# Minibinder design against a bacterial zinc-binding dehydrogenase

Target, a bacterial zinc-binding dehydrogenase (possibly a single domain of it): FMIDPGHEAANPLQPGPHRPVPLAGKRVLVNGAAGGAGHFAMQLAKWQGAEVIAVAAGRHEAFLRQLGADSVIDYTTAAVEETVRDLDLVIDAP

Starting design, an 88-residue minibinder: SHFYELPYDDKIVEGKDLVEEAKEIVKEYLGEEELKKMKIQIALEDPKYPGPYANISFFTDDELLMIGYLPENEKEWKLDSIFLFKKN

A model of the two together, with the target as the first chain:
Amino acid sequence: FMIDPGHEAANPLQPGPHRPVPLAGKRVLVNGAAGGAGHFAMQLAKWQGAEVIAVAAGRHEAFLRQLGADSVIDYTTAAVEETVRDLDLVIDAP
Amino acid sequence: SHFYELPYDDKIVEGKDLVEEAKEIVKEYLGEEELKKMKIQIALEDPKYPGPYANISFFTDDELLMIGYLPENEKEWKLDSIFLFKKN
């Protein structure tokens, strides 16, 4: 998956050289954040300075906050598109 | 920036040993002196839930090493992944 879906960009979770991805001050939503790829993508985004909005089942909230999620949305109880605004990037890793 | 999936031998680790075993992995790939500089982040999902993860990550401003484990049973974890991201 990609951090900048508007252009062909290196996926930070794929092996090999990647172009830098500027995330400082960006609002990044990670869909499927508790999944195998999602929780790594979330950590990378957070490490690069992003505000991370994690989307997962609610049982994962403590885990995701320990990884650095700034907010957690339980998709089983909320419509994600109605609860978040002003996103800079969506990482879709269900 | 460079992102690497690092190879590893299959390994089963008891929960009480996860952090020390993760430190040994970091020493192997990055060396003890680099490990001393790194901050450690630990995230453990409640093992009573289906599909919990354990993640132990090591980072500086220039490097992020993420180690993931999946539950093998109530007391043991299997090494699942090692990812390394380096800035230029």

The target site combines helical residues, including H39, F40, Q43, L44, W47, R59, H60, F63, Q66 and L67, with loop residues around H18 and G36. All structures and binding effects described here come from prediction, not measurement.

Changes are made in the binder, and each variant is compared with the incumbent, the best design so far. The first incumbent is the starting design, which has no reliable placement on the target.

Variant 1. F3V+Y49R is predicted to be neutral. V3, on the first strand, only grazes target P12, L13 and H18, and R49, in a loop, finds no lasting partner. Neither change is kept.

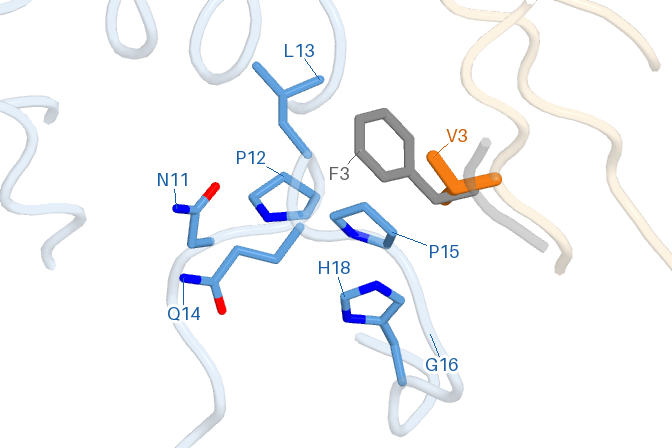
F3V near target P12, L13 and H18, with the old side chain gray, the new one orange and target residues blue. In every panel, a dashed line is a polar contact in that particular model; the description keeps to bonds found in a majority of the models.

Variant 2. A43I is expected to hurt. It puts a bulkier, β-branched side chain on the third strand. The binder docks reliably with neither residue, so contacts cannot explain the loss.

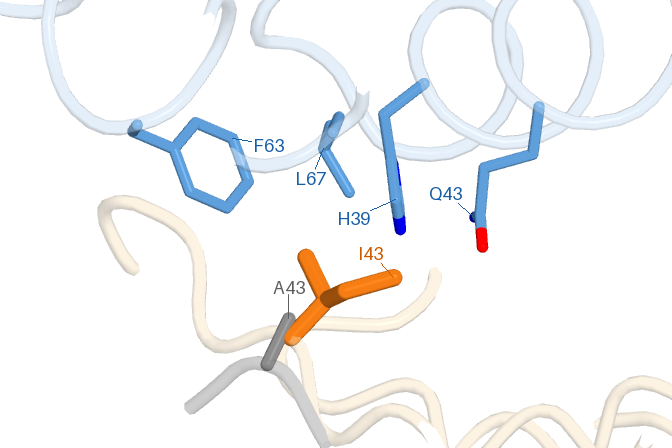
A43I with target H39, Q43, F63 and L67, the old binder overlaid on the new pose.

Variant 3. F3L+T60I is a poorer predicted binder. The first strand loses an aromatic ring and the fourth a hydroxyl. Docking remains uncertain, and neither change can be singled out.

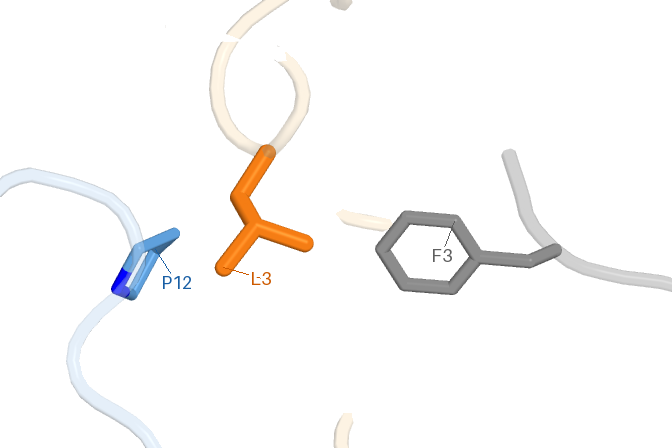
F3L near target P12, the old binder overlaid on the new pose.

Variant 4. E45F is predicted to be deleterious. Replacing this loop carboxylate with an aromatic ring leaves the binder without a settled position.

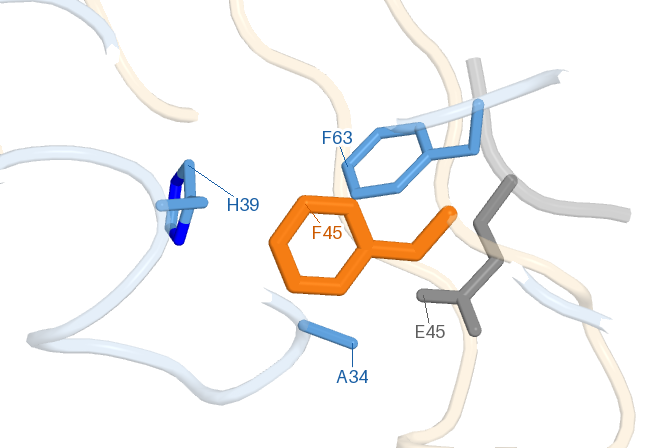
E45F with target A34, H39 and F63, the old binder overlaid on the new pose.

Variant 5. A43K+E45P is expected to hurt. It adds a long cationic side chain to the third strand and trades the nearby acid for a rigid proline. There is no dependable interface from which to read a cause.

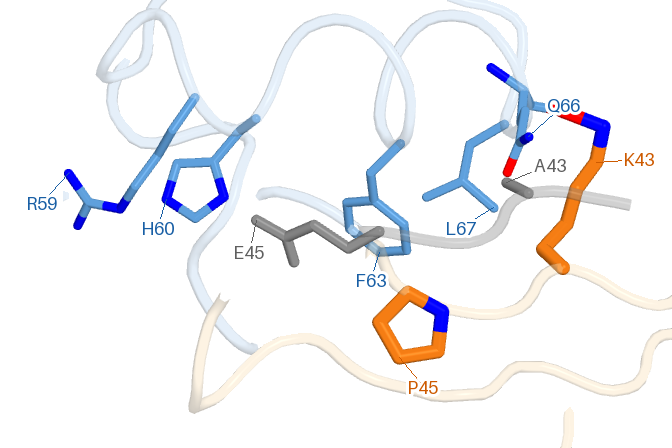
A43K+E45P with target R59, H60, F63, Q66 and L67.

Variant 6. A43M is a poorer predicted binder, with docking still unresolved. Branched and flexible replacements for alanine have both lost ground, which suggests that size is the difficulty here.

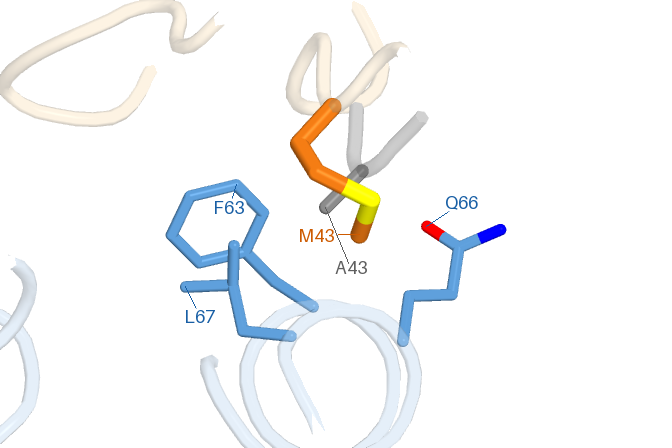
A43M with target F63, Q66 and L67.

Variant 7. I42Y+N55L is predicted to be deleterious. The third strand gains a phenol and the fourth loses a hydrogen-bonding amide. No clear binding mode emerges, so the starting design remains the incumbent.

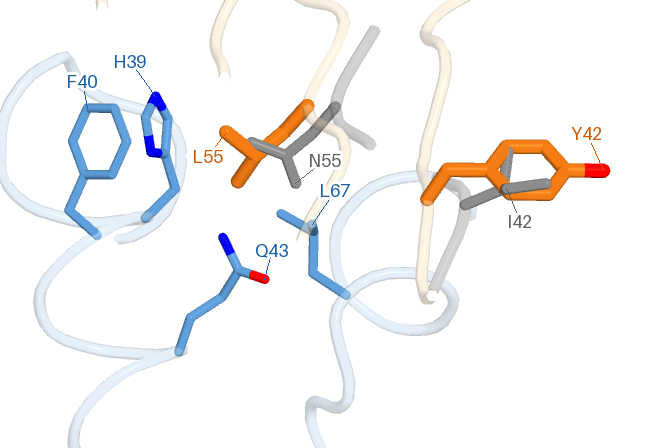
I42Y+N55L with target H39, F40, Q43 and L67.

Variant 8. Q41R is expected to help. The binder now takes a defined position, with R41 on the third strand lying against target Q66 and L67. Arginine reaches farther than glutamine, and its guanidinium may suit the exposed backbone carbonyls at the end of this target helix. The variant becomes the incumbent.

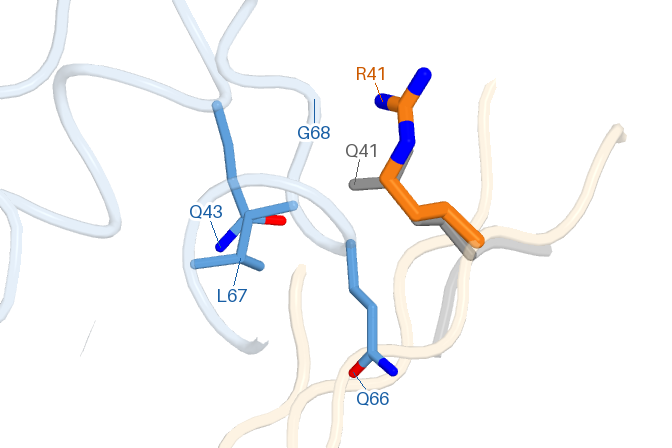
Q41R with target Q43, Q66, L67 and G68.

Variant 9. E45D+T60N+K78R is a better predicted binder. Like the longer glutamate, D45 hydrogen-bonds to target H60 and rests on target F63. N60 preserves a backbone hydrogen bond with target W47, while position 78, on the sixth strand, still has no stable contact.

Elsewhere, binder Y53 gains packing on target G36 and binder N55 on target H39, while binder F3 loses its hold on target A9 and A10. The gain may come from a closer fit around target H39, but no single change can take the credit. All three are carried forward.

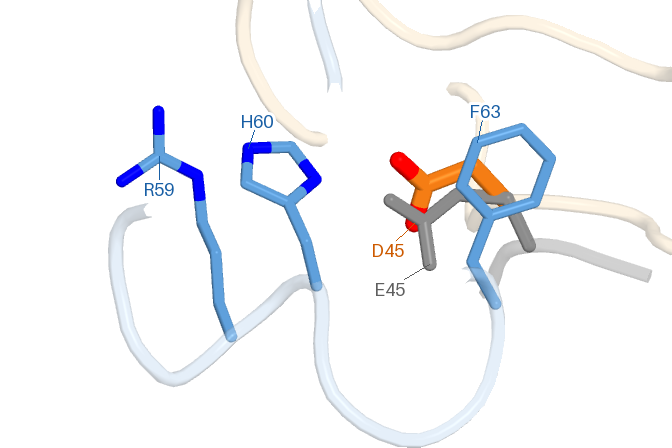
E45D with target R59, H60 and F63.

Variant 10. E28K is predicted to be neutral. Neither residue at this position in the first helix engages the target, which probably explains why reversing the charge matters little. The incumbent stays.

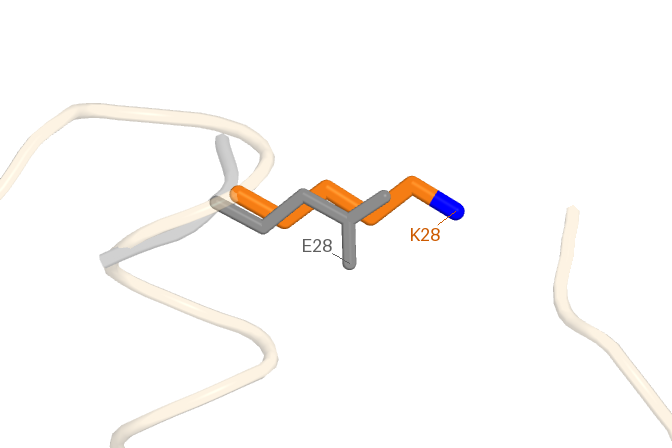
E28K, with no target residue close enough to draw.

Variant 11. R41V+M66P+F85Y is expected to hurt greatly, and reliable docking is lost. In the incumbent, R41 packs on target Q66 and L67 and hydrogen-bonds to the Q66 backbone. M66, on the fifth strand, lies against target F40 and Q43, and F85, on the sixth, against target L13, L44 and W47. Valine cannot donate a side-chain hydrogen bond, proline disrupts strands, and tyrosine brings a hydroxyl to a nonpolar patch. Any of these could be responsible.

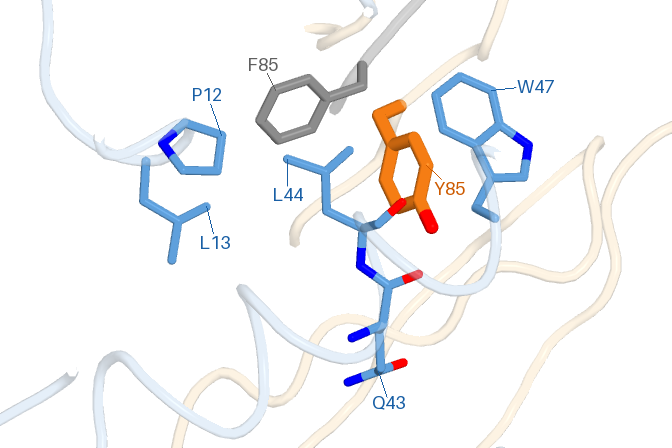
F85Y with target L13, L44 and W47, the variant overlaid on the earlier design's pose.

Variant 12. D62K is predicted to be deleterious. This loop position only brushes target W47 before and after, so contacts do not account for the result. The aspartate may support the binder's own turn.

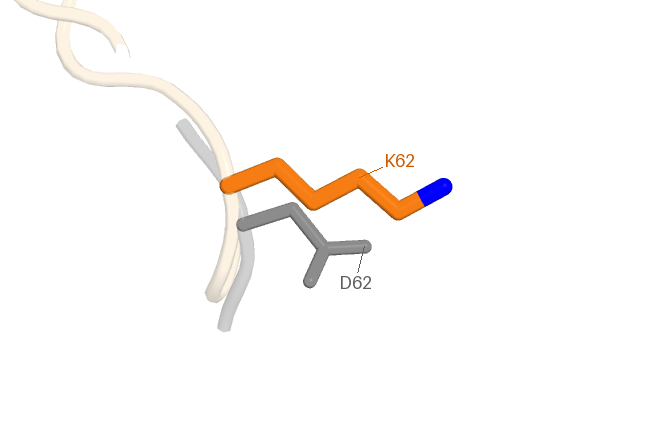
D62K, with no target residue close enough to draw.

Variant 13. L44I is predicted to be beneficial. This third-strand residue keeps its backbone hydrogen bond to target Q66. New packing appears elsewhere: binder F3 and F85 on target P12, and binder F83 on target L13. Isoleucine favors strands, so it may steady the sheet that presents these residues. The change is kept.

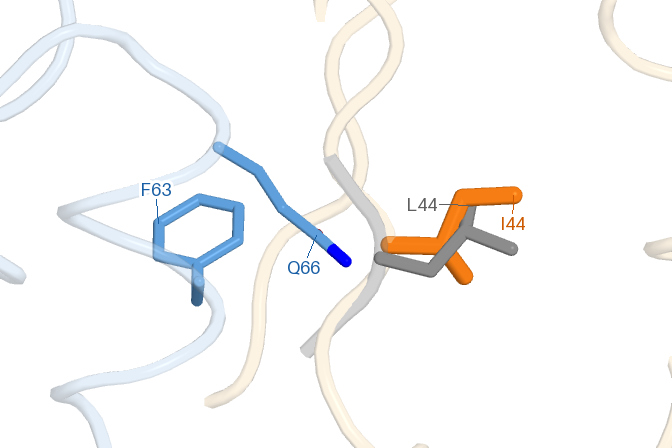
L44I with target F63 and Q66.

Variant 14. D45P+L64D+F83H is a far poorer predicted binder, with no trustworthy placement. Proline removes the carboxylate that bonds to target H60. Aspartate puts a charge where binder L64 covers target L44 and W47, and histidine adds polarity where binder F83 meets target L13 and F40. Each plausibly costs something, but their effects cannot be separated.

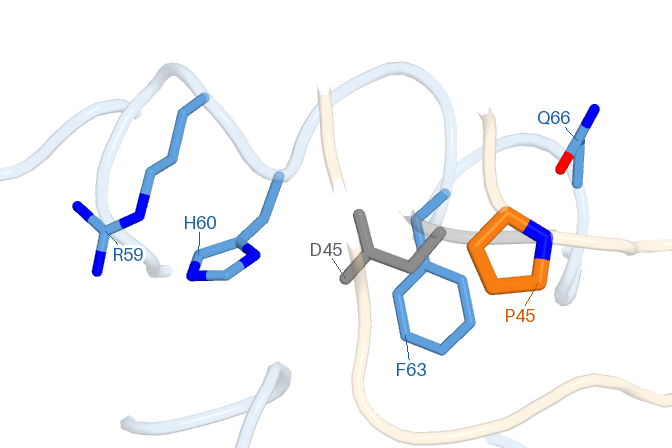
D45P with target R59, H60, F63 and Q66.

Variant 15. E5D+N73G is expected to help. Neither position, one on the first strand and one in a loop, holds a steady target contact before or after. Binder R41 regains its hydrogen bond to the target Q66 backbone, absent in the incumbent, while binder H2 leaves target H18, R19 and P20. The benefit is presumably indirect, perhaps through the binder's fold. Both changes are carried forward.

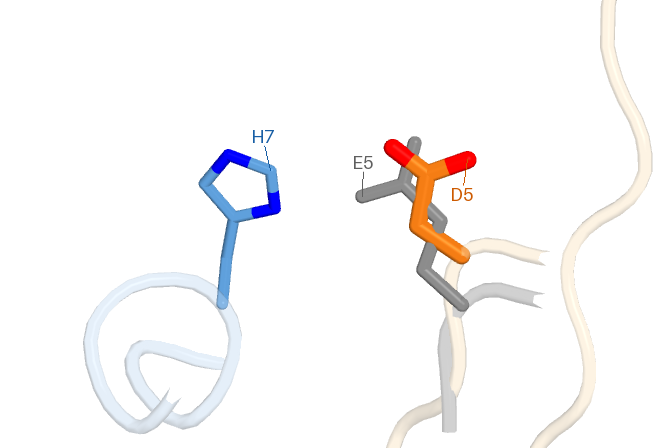
E5D near target H7.

Variant 16. P50T is predicted to be neutral. The loop proline packs on target R59, whereas threonine only skims target R59 and H60. That packing appears to contribute little, and the incumbent stays.

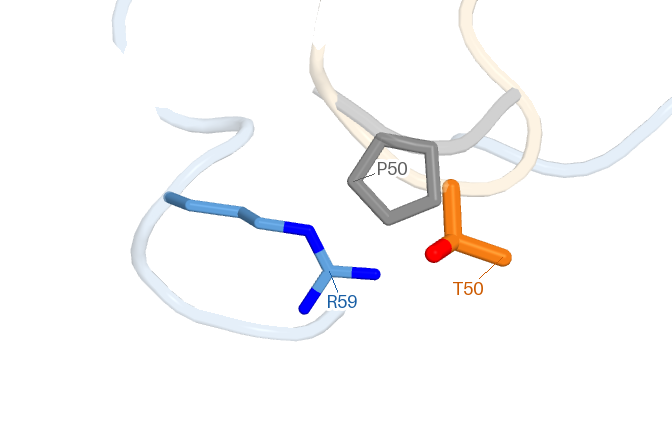
P50T with target R59.

Variant 17. D61P+M66E+F83Y is predicted to be strongly deleterious, and the binder no longer docks convincingly. Loop residue D61 has only marginal contact with target W47, though proline could distort the turn. Binder M66 packs on target F40 and Q43, and binder F83 on target F40. Bringing a carboxylate and a hydroxyl to that aromatic ring is a plausible cause, but neither is tested alone.

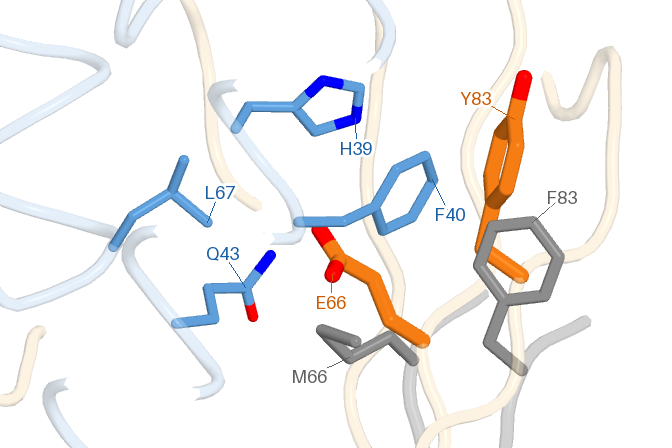
M66E+F83Y with target H39, F40, Q43 and L67, the variant overlaid on the earlier design's pose.

## Final design

The best design is variant 15, which carries E5D+Q41R+L44I+E45D+T60N+N73G+K78R. It is a far better predicted binder than the start and has a confidently modelled interface.

Final sequence: SHFYDLPYDDKIVEGKDLVEEAKEIVKEYLGEEELKKMKIRIAIDDPKYPGPYANISFFNDDELLMIGYLPEGEKEWRLDSIFLFKKN

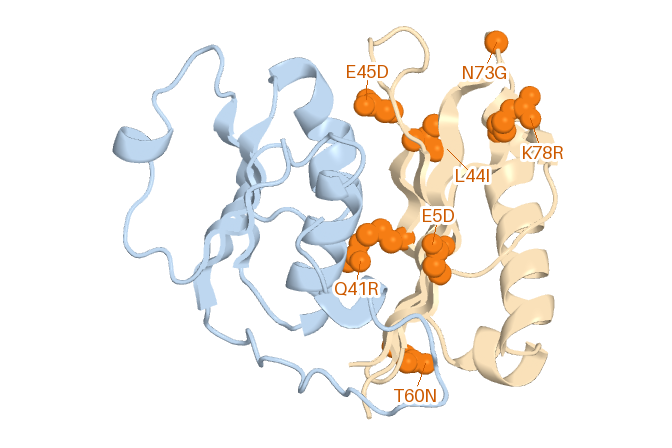
The final complex, with the target pale blue, the binder pale orange and side chains that differ from the start as orange spheres.

## What the target wants

The predictions favor a sheet laid across the target's helices. At binder position 41 they favor arginine, which packs on target Q66 and L67 and hydrogen-bonds to their backbones. Alanine suits position 43, against target F63, Q66 and L67, and isoleucine suits position 44. Q41R and L44I are the only gains isolated as single changes.

Nonpolar side chains cover the target's hydrophobic patch: binder M66 and F83 on target F40, and binder L64 and F85 on target L44 and W47. Polar groups meet the polar parts of the site, with binder D45 bonding to target H60, binder N55 to target H39 and Q43, binder S57 to target Q43, and binder Y53 to the target G36 backbone. The backbones of binder N60 and E63 bond to target W47. These assignments rest mainly on modelled contacts.

The predictions disfavor larger residues at binder position 43 and phenylalanine at 45, both tested only before docking was reliable, and lysine at 62. They also argue against proline or added polarity at 64, 66, 83 and 85, although those losses all come from combined changes.